Engineer: The site on this Chloroflexota nucleotidyltransferase domain-containing protein mixes greasy helical surfaces with acidic side chains and polar strands. How does a 92-residue minibinder cover the grease while satisfying the polar groups?

Target: MIPTSSGSAVEGVGAVKEEGLRHLTDRERAVLNEFLSKVLEQHGSDVELIRLFGSKVRGDFDEESDIDVLVVVNKDGQLWDDLVALEVDLMLKYNVVISSLIMSKENYEWHRRYRAPLYRSIEREGVDLWMRTPKSSSVSA

Starting binder: HLDGLSKEERQKYLAEERKATLKSLMKGYHRSFKKRAKKLVHGDLDELDGILDQFFVEFDAAGDDQDKQIAVLKKHIRKLRDSVNNAIVADQ

Predicted complex (target, then binder):
């Protein structure tokens, strides 16, 4: 189970269904947990959505294990370089390929509007790891 | 396995294993991005293979300098990301 964010600056929900992670080894789960924790700790205000997708969700992976993660961001800049550095650090630490598809919020919304093939795959098969809750939402009474 | 090696031989073995690991990770990363690009963009993806070729040239030039090896890996991963993102923008 991926722990929820404990940082006060991060406003979102970590909700991972165990069924969606059934094809991950313990080592791959550790990579994913550390990726999620570090992204949210360092850049949580810039992230809108983090979703696992690809062969590890579908179960049709091959012997070359890789973890595909979608990261939707609400602004450009240092996040793009920091995610590359994080991915390299994790790949070195765990000897597991992890790669992120990083989309601006604008590009993600474009894919939603036009139903690009990759978006349909991610929508059908993806597992939400974290999503931002609207800041203007108050706890409902 | 390392127990039968001198200190110098052990250091060479670990350095070669580190290089093999970094090359394998770059190949895996490149494969992942190419599979995604086929689903995202139309057109020729030879640029992605060219980035991998450039990686091997620059990576070998870094020798055993781990900081340079990691910098070359990060540089070419960024190039893969930029190439696909530029192609996505061009399709819009």
């Amino acid at each position: 189970m991926i722990p929820t964010s404990s940082g006060s600056a991060v406003e979102g929900v970590g909700a991972v269904k165990e069924e969606g992670l059934r094809h991950l080894t313990d080592r791959e789960r550790a990579v994913l947990n550390e990726f999620l924790s570090k992204v949210l700790e360092q850049h949580g205000s810039d992230v809108e959505l983090i979703r696992l997708f690809g062969s590890k969700v579908r179960g049709d992976f091959d012997e070359e294990s890789d973890i595909d993660v979608l990261v939707v961001v609400n602004k450009d800049g240092q996040l793009w370089d920091d995610l590359v550095a994080l991915e390299v650090d994790l790949m070195l630490k765990y000897n597991v390929v992890i790669s992120s598809l990083i989309m601006s919020k604008e590009n993600y919304e474009w894919h939603r509007r036009y139903r690009a093939p990759l978006y349909r795959s991610i929508e059908r098969e993806g597992v939400d790891l974290w999503m931002r809750t609207p800041k203007s939402s108050s706890v409902s009474a | 396995h390392l127990d039968g090696l001198s200190k110098e031989e052990r250091q060479k073995y670990l350095a070669e294993e580190r290089k093999a690991t970094l090359k394998s990770l770059m190949k895996g990363y490149h494969r992942s991005f190419k599979k995604r690009a086929k689903k995202l963009v139309h057109g020729d993806l030879d640029e992605l293979d060219g980035i991998l070729d450039q990686f091997f040239v620059e990576f070998d030039a870094a020798g055993d300098d781990q900081d340079k090896q990691i910098a070359v890996l990060k540089k070419h991963i960024r190039k893969l990301r930029d190439s696909v993102n530029n192609a996505i923008v061009a399709d819009q």

Analyst: It approaches mainly with its first and third helices. All structures and binding effects here are computed, not measured, and may be mistaken.

Engineer: The first candidate is R81K, in the binder's third helix. The arginine lies against target W80, V84 and I102, forms a salt bridge with E87, and hydrogen-bonds to S100 and the W80 backbone.

Analyst: Predicted affinity increases greatly, and this becomes the running best. Lysine gives up target I102 and the W80 hydrogen bond, but keeps the salt bridge and bonds to both the side chain and backbone of S100. Its compact charged tip probably fits this polar spot better.

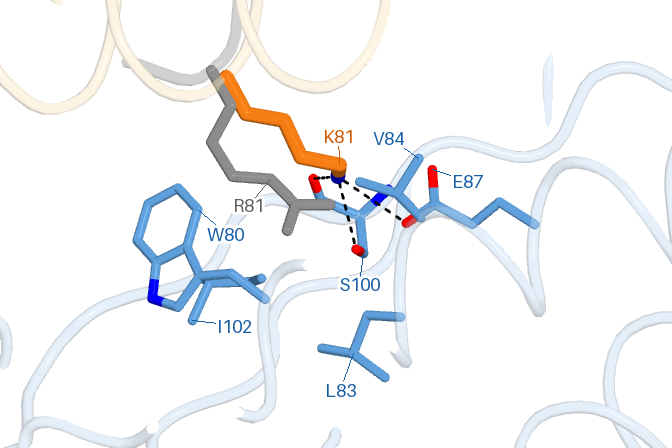
R81K beside target W80, V84, E87 and S100, with the old side chain gray, the new one orange and the target blue. In every panel, a dashed line is a polar contact in that particular model; the description keeps to bonds found in a majority of the models.

Engineer: What about R36F, in the first helix? This arginine touches target F53, pairs with D68 and hydrogen-bonds to S99.

Analyst: It is predicted to improve binding and is carried forward. The polar bonds go, but the ring rests on target F53, D68, V69, L70 and L101. That largely hydrophobic patch seems to reward burial more than charge pairing.

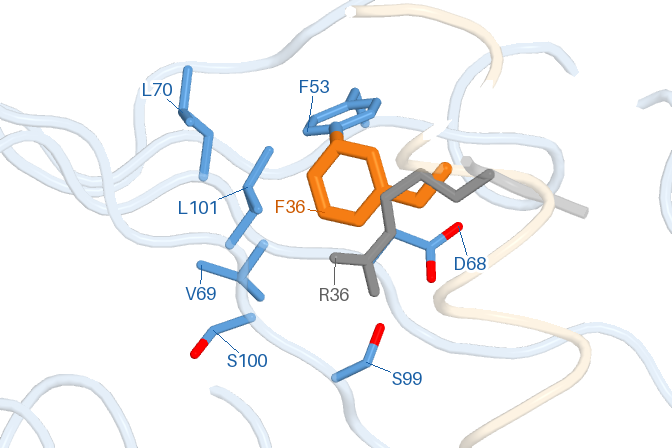
R36F with target F53, D68, V69, L70 and L101.

Engineer: Binder Y29 hydrogen-bonds to target E87 and lies against M91, I98 and S99. How does Y29W fare?

Analyst: It is inferior by the score, so tyrosine stays. Tryptophan reaches target V97 and bonds to the I98 backbone, but loses the hydrogen bond to E87, which may outweigh those gains.

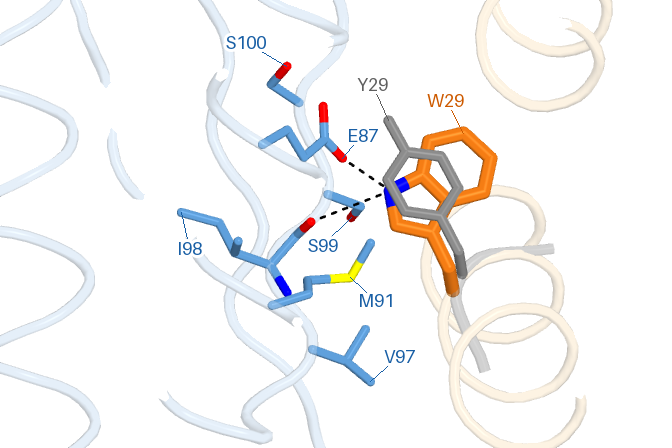
Y29W among target E87, M91, V97, I98 and S99.

Engineer: R78A removes a side chain that leans on target W80 and V84 and pairs with D81.

Analyst: That is predicted to be neutral, and the running best stands. Alanine only grazes those hydrophobic residues, so the salt bridge apparently contributes little, perhaps because water competes for it.

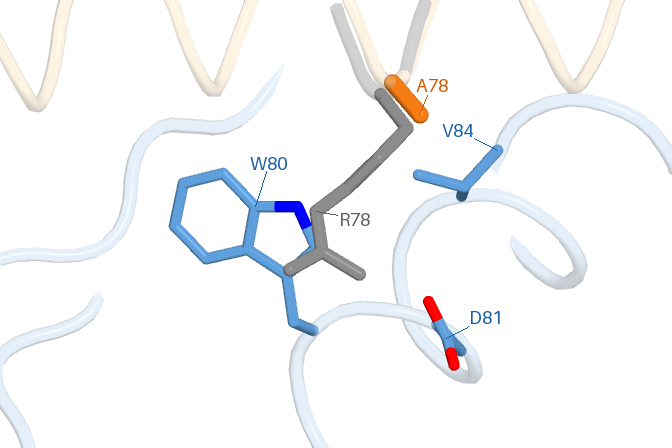
R78A near target W80, D81 and V84.

Engineer: Suppose Y29W and R78A come together with F33R, replacing a ring that sits on target L101?

Analyst: The trio is predicted to impair binding and is dropped. Binder R33 bonds to the target's S100 backbone instead of covering L101, W29 again lacks the E87 bond, and A78 touches V84. Y29W was unfavorable alone, so F33R cannot be singled out.

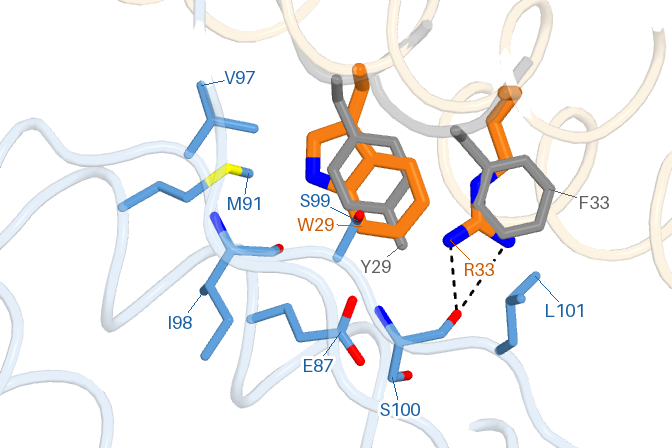
Y29W and F33R with target E87, M91, I98, S100 and L101.

Engineer: And V89L, where the binder's valine only brushes target N107?

Analyst: Predicted affinity is essentially unchanged, and valine stays. Leucine makes equally little contact, suggesting a peripheral position.

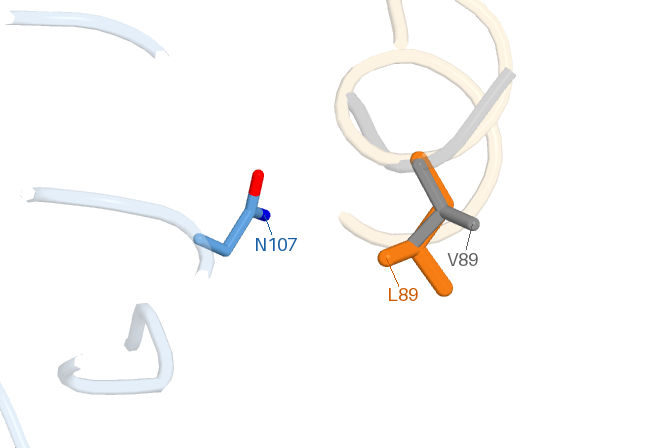
V89L beside target N107.

Engineer: K81M replaces the lysine that rests on target W80 and V84 and bonds to E87 and S100.

Analyst: Predicted affinity decreases, so lysine remains. Methionine touches target V84 and I102 but forms neither the salt bridge nor the hydrogen bonds. A similar shape without the charged tip seems insufficient.

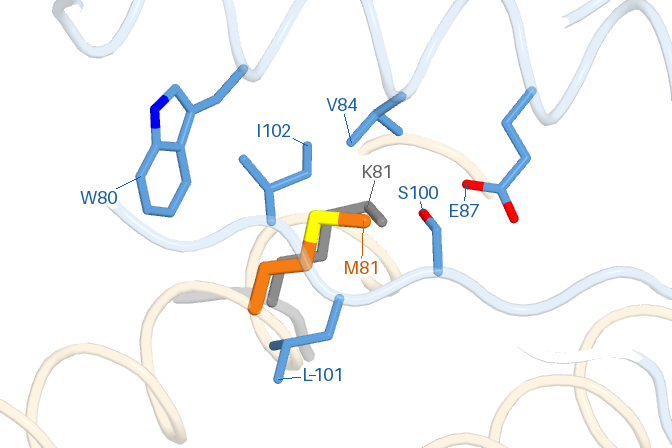
K81M with target W80, V84, E87, S100 and I102.

Engineer: Next come L22I, L25N and Y29W together. The binder's L22 touches target L92, its L25 touches M91, and its Y29 bonds to E87.

Analyst: This candidate is superior by the score and becomes the running best. Binder I22 keeps the L92 contact, while N25 lies against target M91 and V97 and hydrogen-bonds to N95. W29 now bonds to both E87 and the I98 backbone. Nearby, binder S32 gains bonds to target D66 and S99, and binder K35 pairs with D68, though F33 and F36 lose some packing. The new neighbors may let tryptophan sit better, but this comparison cannot divide the credit.

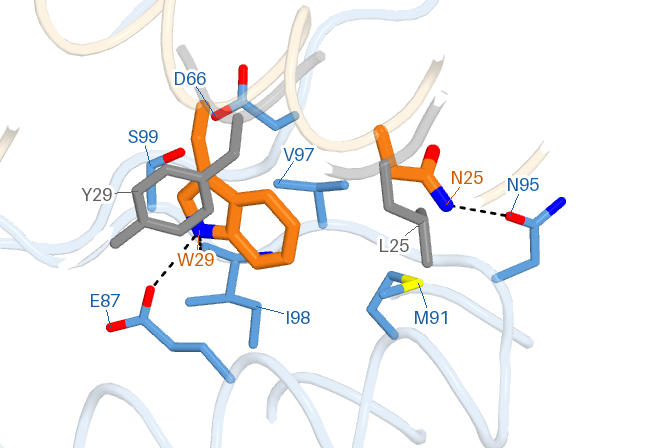
Y29W and L25N with target E87, M91, N95, V97 and I98.

Engineer: What does R78F do, given the arginine's contacts with target W80, V84 and D81?

Analyst: It comes out about level by the score and is not kept. The ring covers target W80 and V84 without the salt bridge. Like alanine, it suggests a tolerant position.

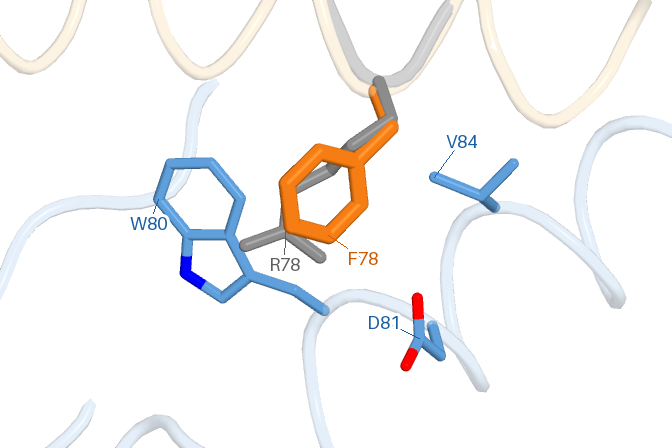
R78F beside target W80, D81 and V84.

Engineer: Consider N25D, K35Y and L73M. In the binder, N25 bonds to target N95, K35 pairs with D68, and L73 touches V88.

Analyst: Together they are predicted to diminish binding, and none is retained. Aspartate loses the N95 bond. Tyrosine trades the salt bridge for contact with target F53 and a hydrogen bond to R58, while methionine adds M91. Either lost polar interaction could be responsible, as could aspartate's charge beside hydrophobic residues.

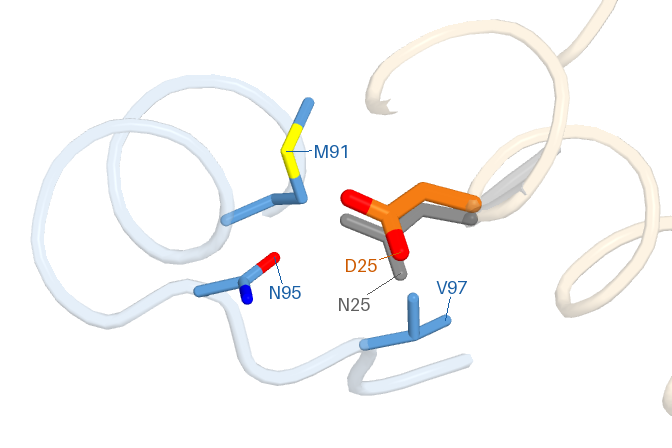
N25D with target M91, N95 and V97.

Engineer: And N25L alone? It restores leucine where asparagine touches target M91 and V97 and bonds to N95.

Analyst: The reversal is predicted to be deleterious, so asparagine stays. Leucine contacts target M91, L92, N95 and V96 without the hydrogen bond, and the binder's S32 and K35 lose their bonds to target D66 and D68, respectively. This isolates a benefit of asparagine in this setting. Its amide probably helps position the helix, which would also fit the aspartate result.

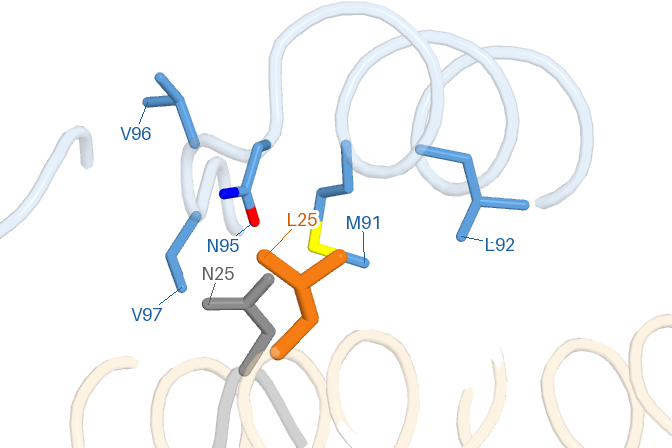
N25L among target M91, L92, N95, V96 and V97.

Engineer: Now I70V, L73N and I88Y. Binder I70 covers target V88 and L92, and L73 touches V88. Binder I88 nestles among target M103, N107, H111 and L118, its backbone bonding to H111.

Analyst: Predicted affinity decreases sharply, and the candidate is discarded. The binder adopts another pose, with V70 and N73 making no lasting contact and Y88 landing on target L92. Disturbing hydrophobic contacts at both ends of the helix plausibly unseats it, though no single mutation can be blamed.

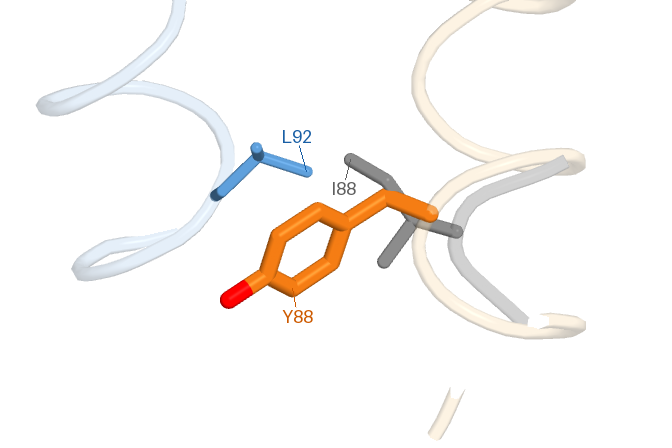
I88Y near target L92, with the old binder overlaid on the new pose.

Engineer: L73R changes just the leucine that touches target V88.

Analyst: It is predicted to impair binding, and leucine is kept. The pose shifts, with arginine hydrogen-bonding to target S99 and S100 and lying on L101. A charge is probably unwelcome against V88, and the new bonds do not appear to compensate.

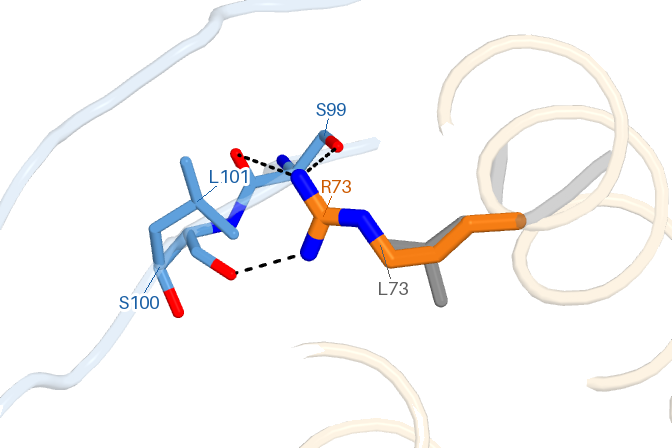
L73R with target S99, S100 and L101, the old binder overlaid on the new pose.

Engineer: How about W29F, K39Y and K74R? Binder W29 bonds to target E87 and I98, K39 lies on P117, L118 and S121, and K74 lies along V84, A85 and V88.

Analyst: The combination is predicted to be neutral and is not adopted. Phenylalanine keeps the packing but loses the hydrogen bonds, tyrosine adds one to target S121, and arginine pairs with target D89. Gains may offset losses, or each mutation may matter little.

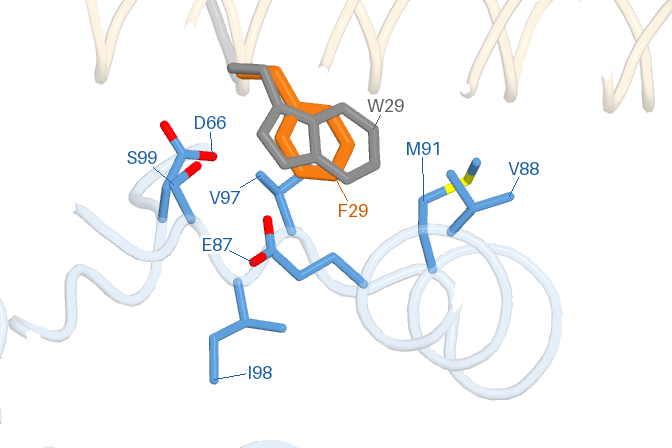
W29F with target E87, M91, V97, I98 and S99.

Engineer: T21N alters a binder threonine that hardly reaches target N95.

Analyst: The score shows no real change, so threonine stays. Asparagine bonds to target N95, but binder I22 slips off L92, possibly canceling any gain.

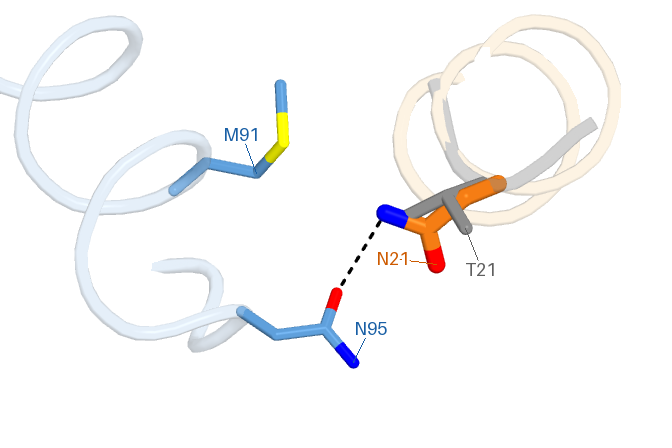
T21N near target M91 and N95.

Engineer: K39P puts proline where lysine lies on target P117, L118 and S121.

Analyst: Predicted affinity holds about steady, and lysine is retained. Proline still touches target P117 and L118. It usually disrupts helices, but may be tolerated this close to the helix's end.

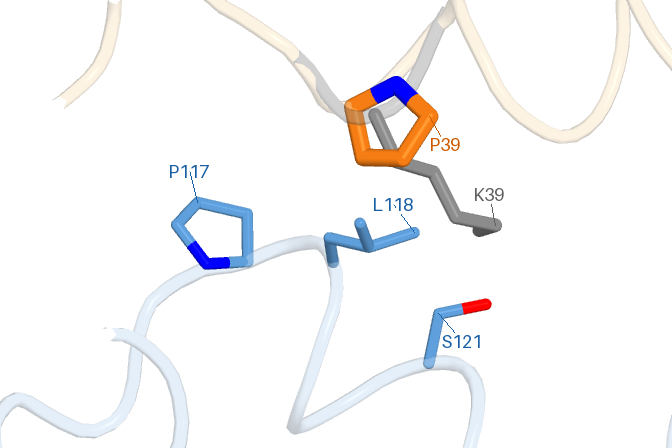
K39P beside target P117, L118 and S121.

Engineer: Which design is best overall?

Analyst: The one carrying L22I, L25N, Y29W, R36F and R81K. It is far superior to the start by the score, with a confidently predicted interface.

Final binder: HLDGLSKEERQKYLAEERKATIKSNMKGWHRSFKKFAKKLVHGDLDELDGILDQFFVEFDAAGDDQDKQIAVLKKHIRKLKDSVNNAIVADQ

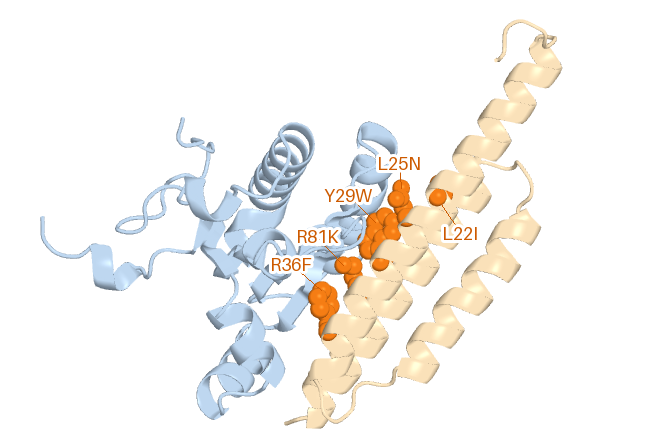
The final complex, with the target pale blue, the binder pale orange and the mutated side chains as orange spheres.

Engineer: So what does this target want from a binder?

Analyst: The predictions favor lysine at binder position 81, reaching target E87 and S100, and phenylalanine at 36, over target F53 and L101. They favor asparagine at 25, bonding to target N95. Position 29 suits an aromatic ring against target M91, with tryptophan favored only in the company of binder I22 and N25.

They also support keeping leucine at binder position 73 and, less certainly, isoleucine at 70 and 88. Positions 39, 78 and 89 look tolerant. They argue against removing the charge at 81, adding one at 73, or trading the amide at 25 for leucine. An extra hydrogen bond is no guarantee of higher predicted affinity, especially when it comes at the cost of an existing contact.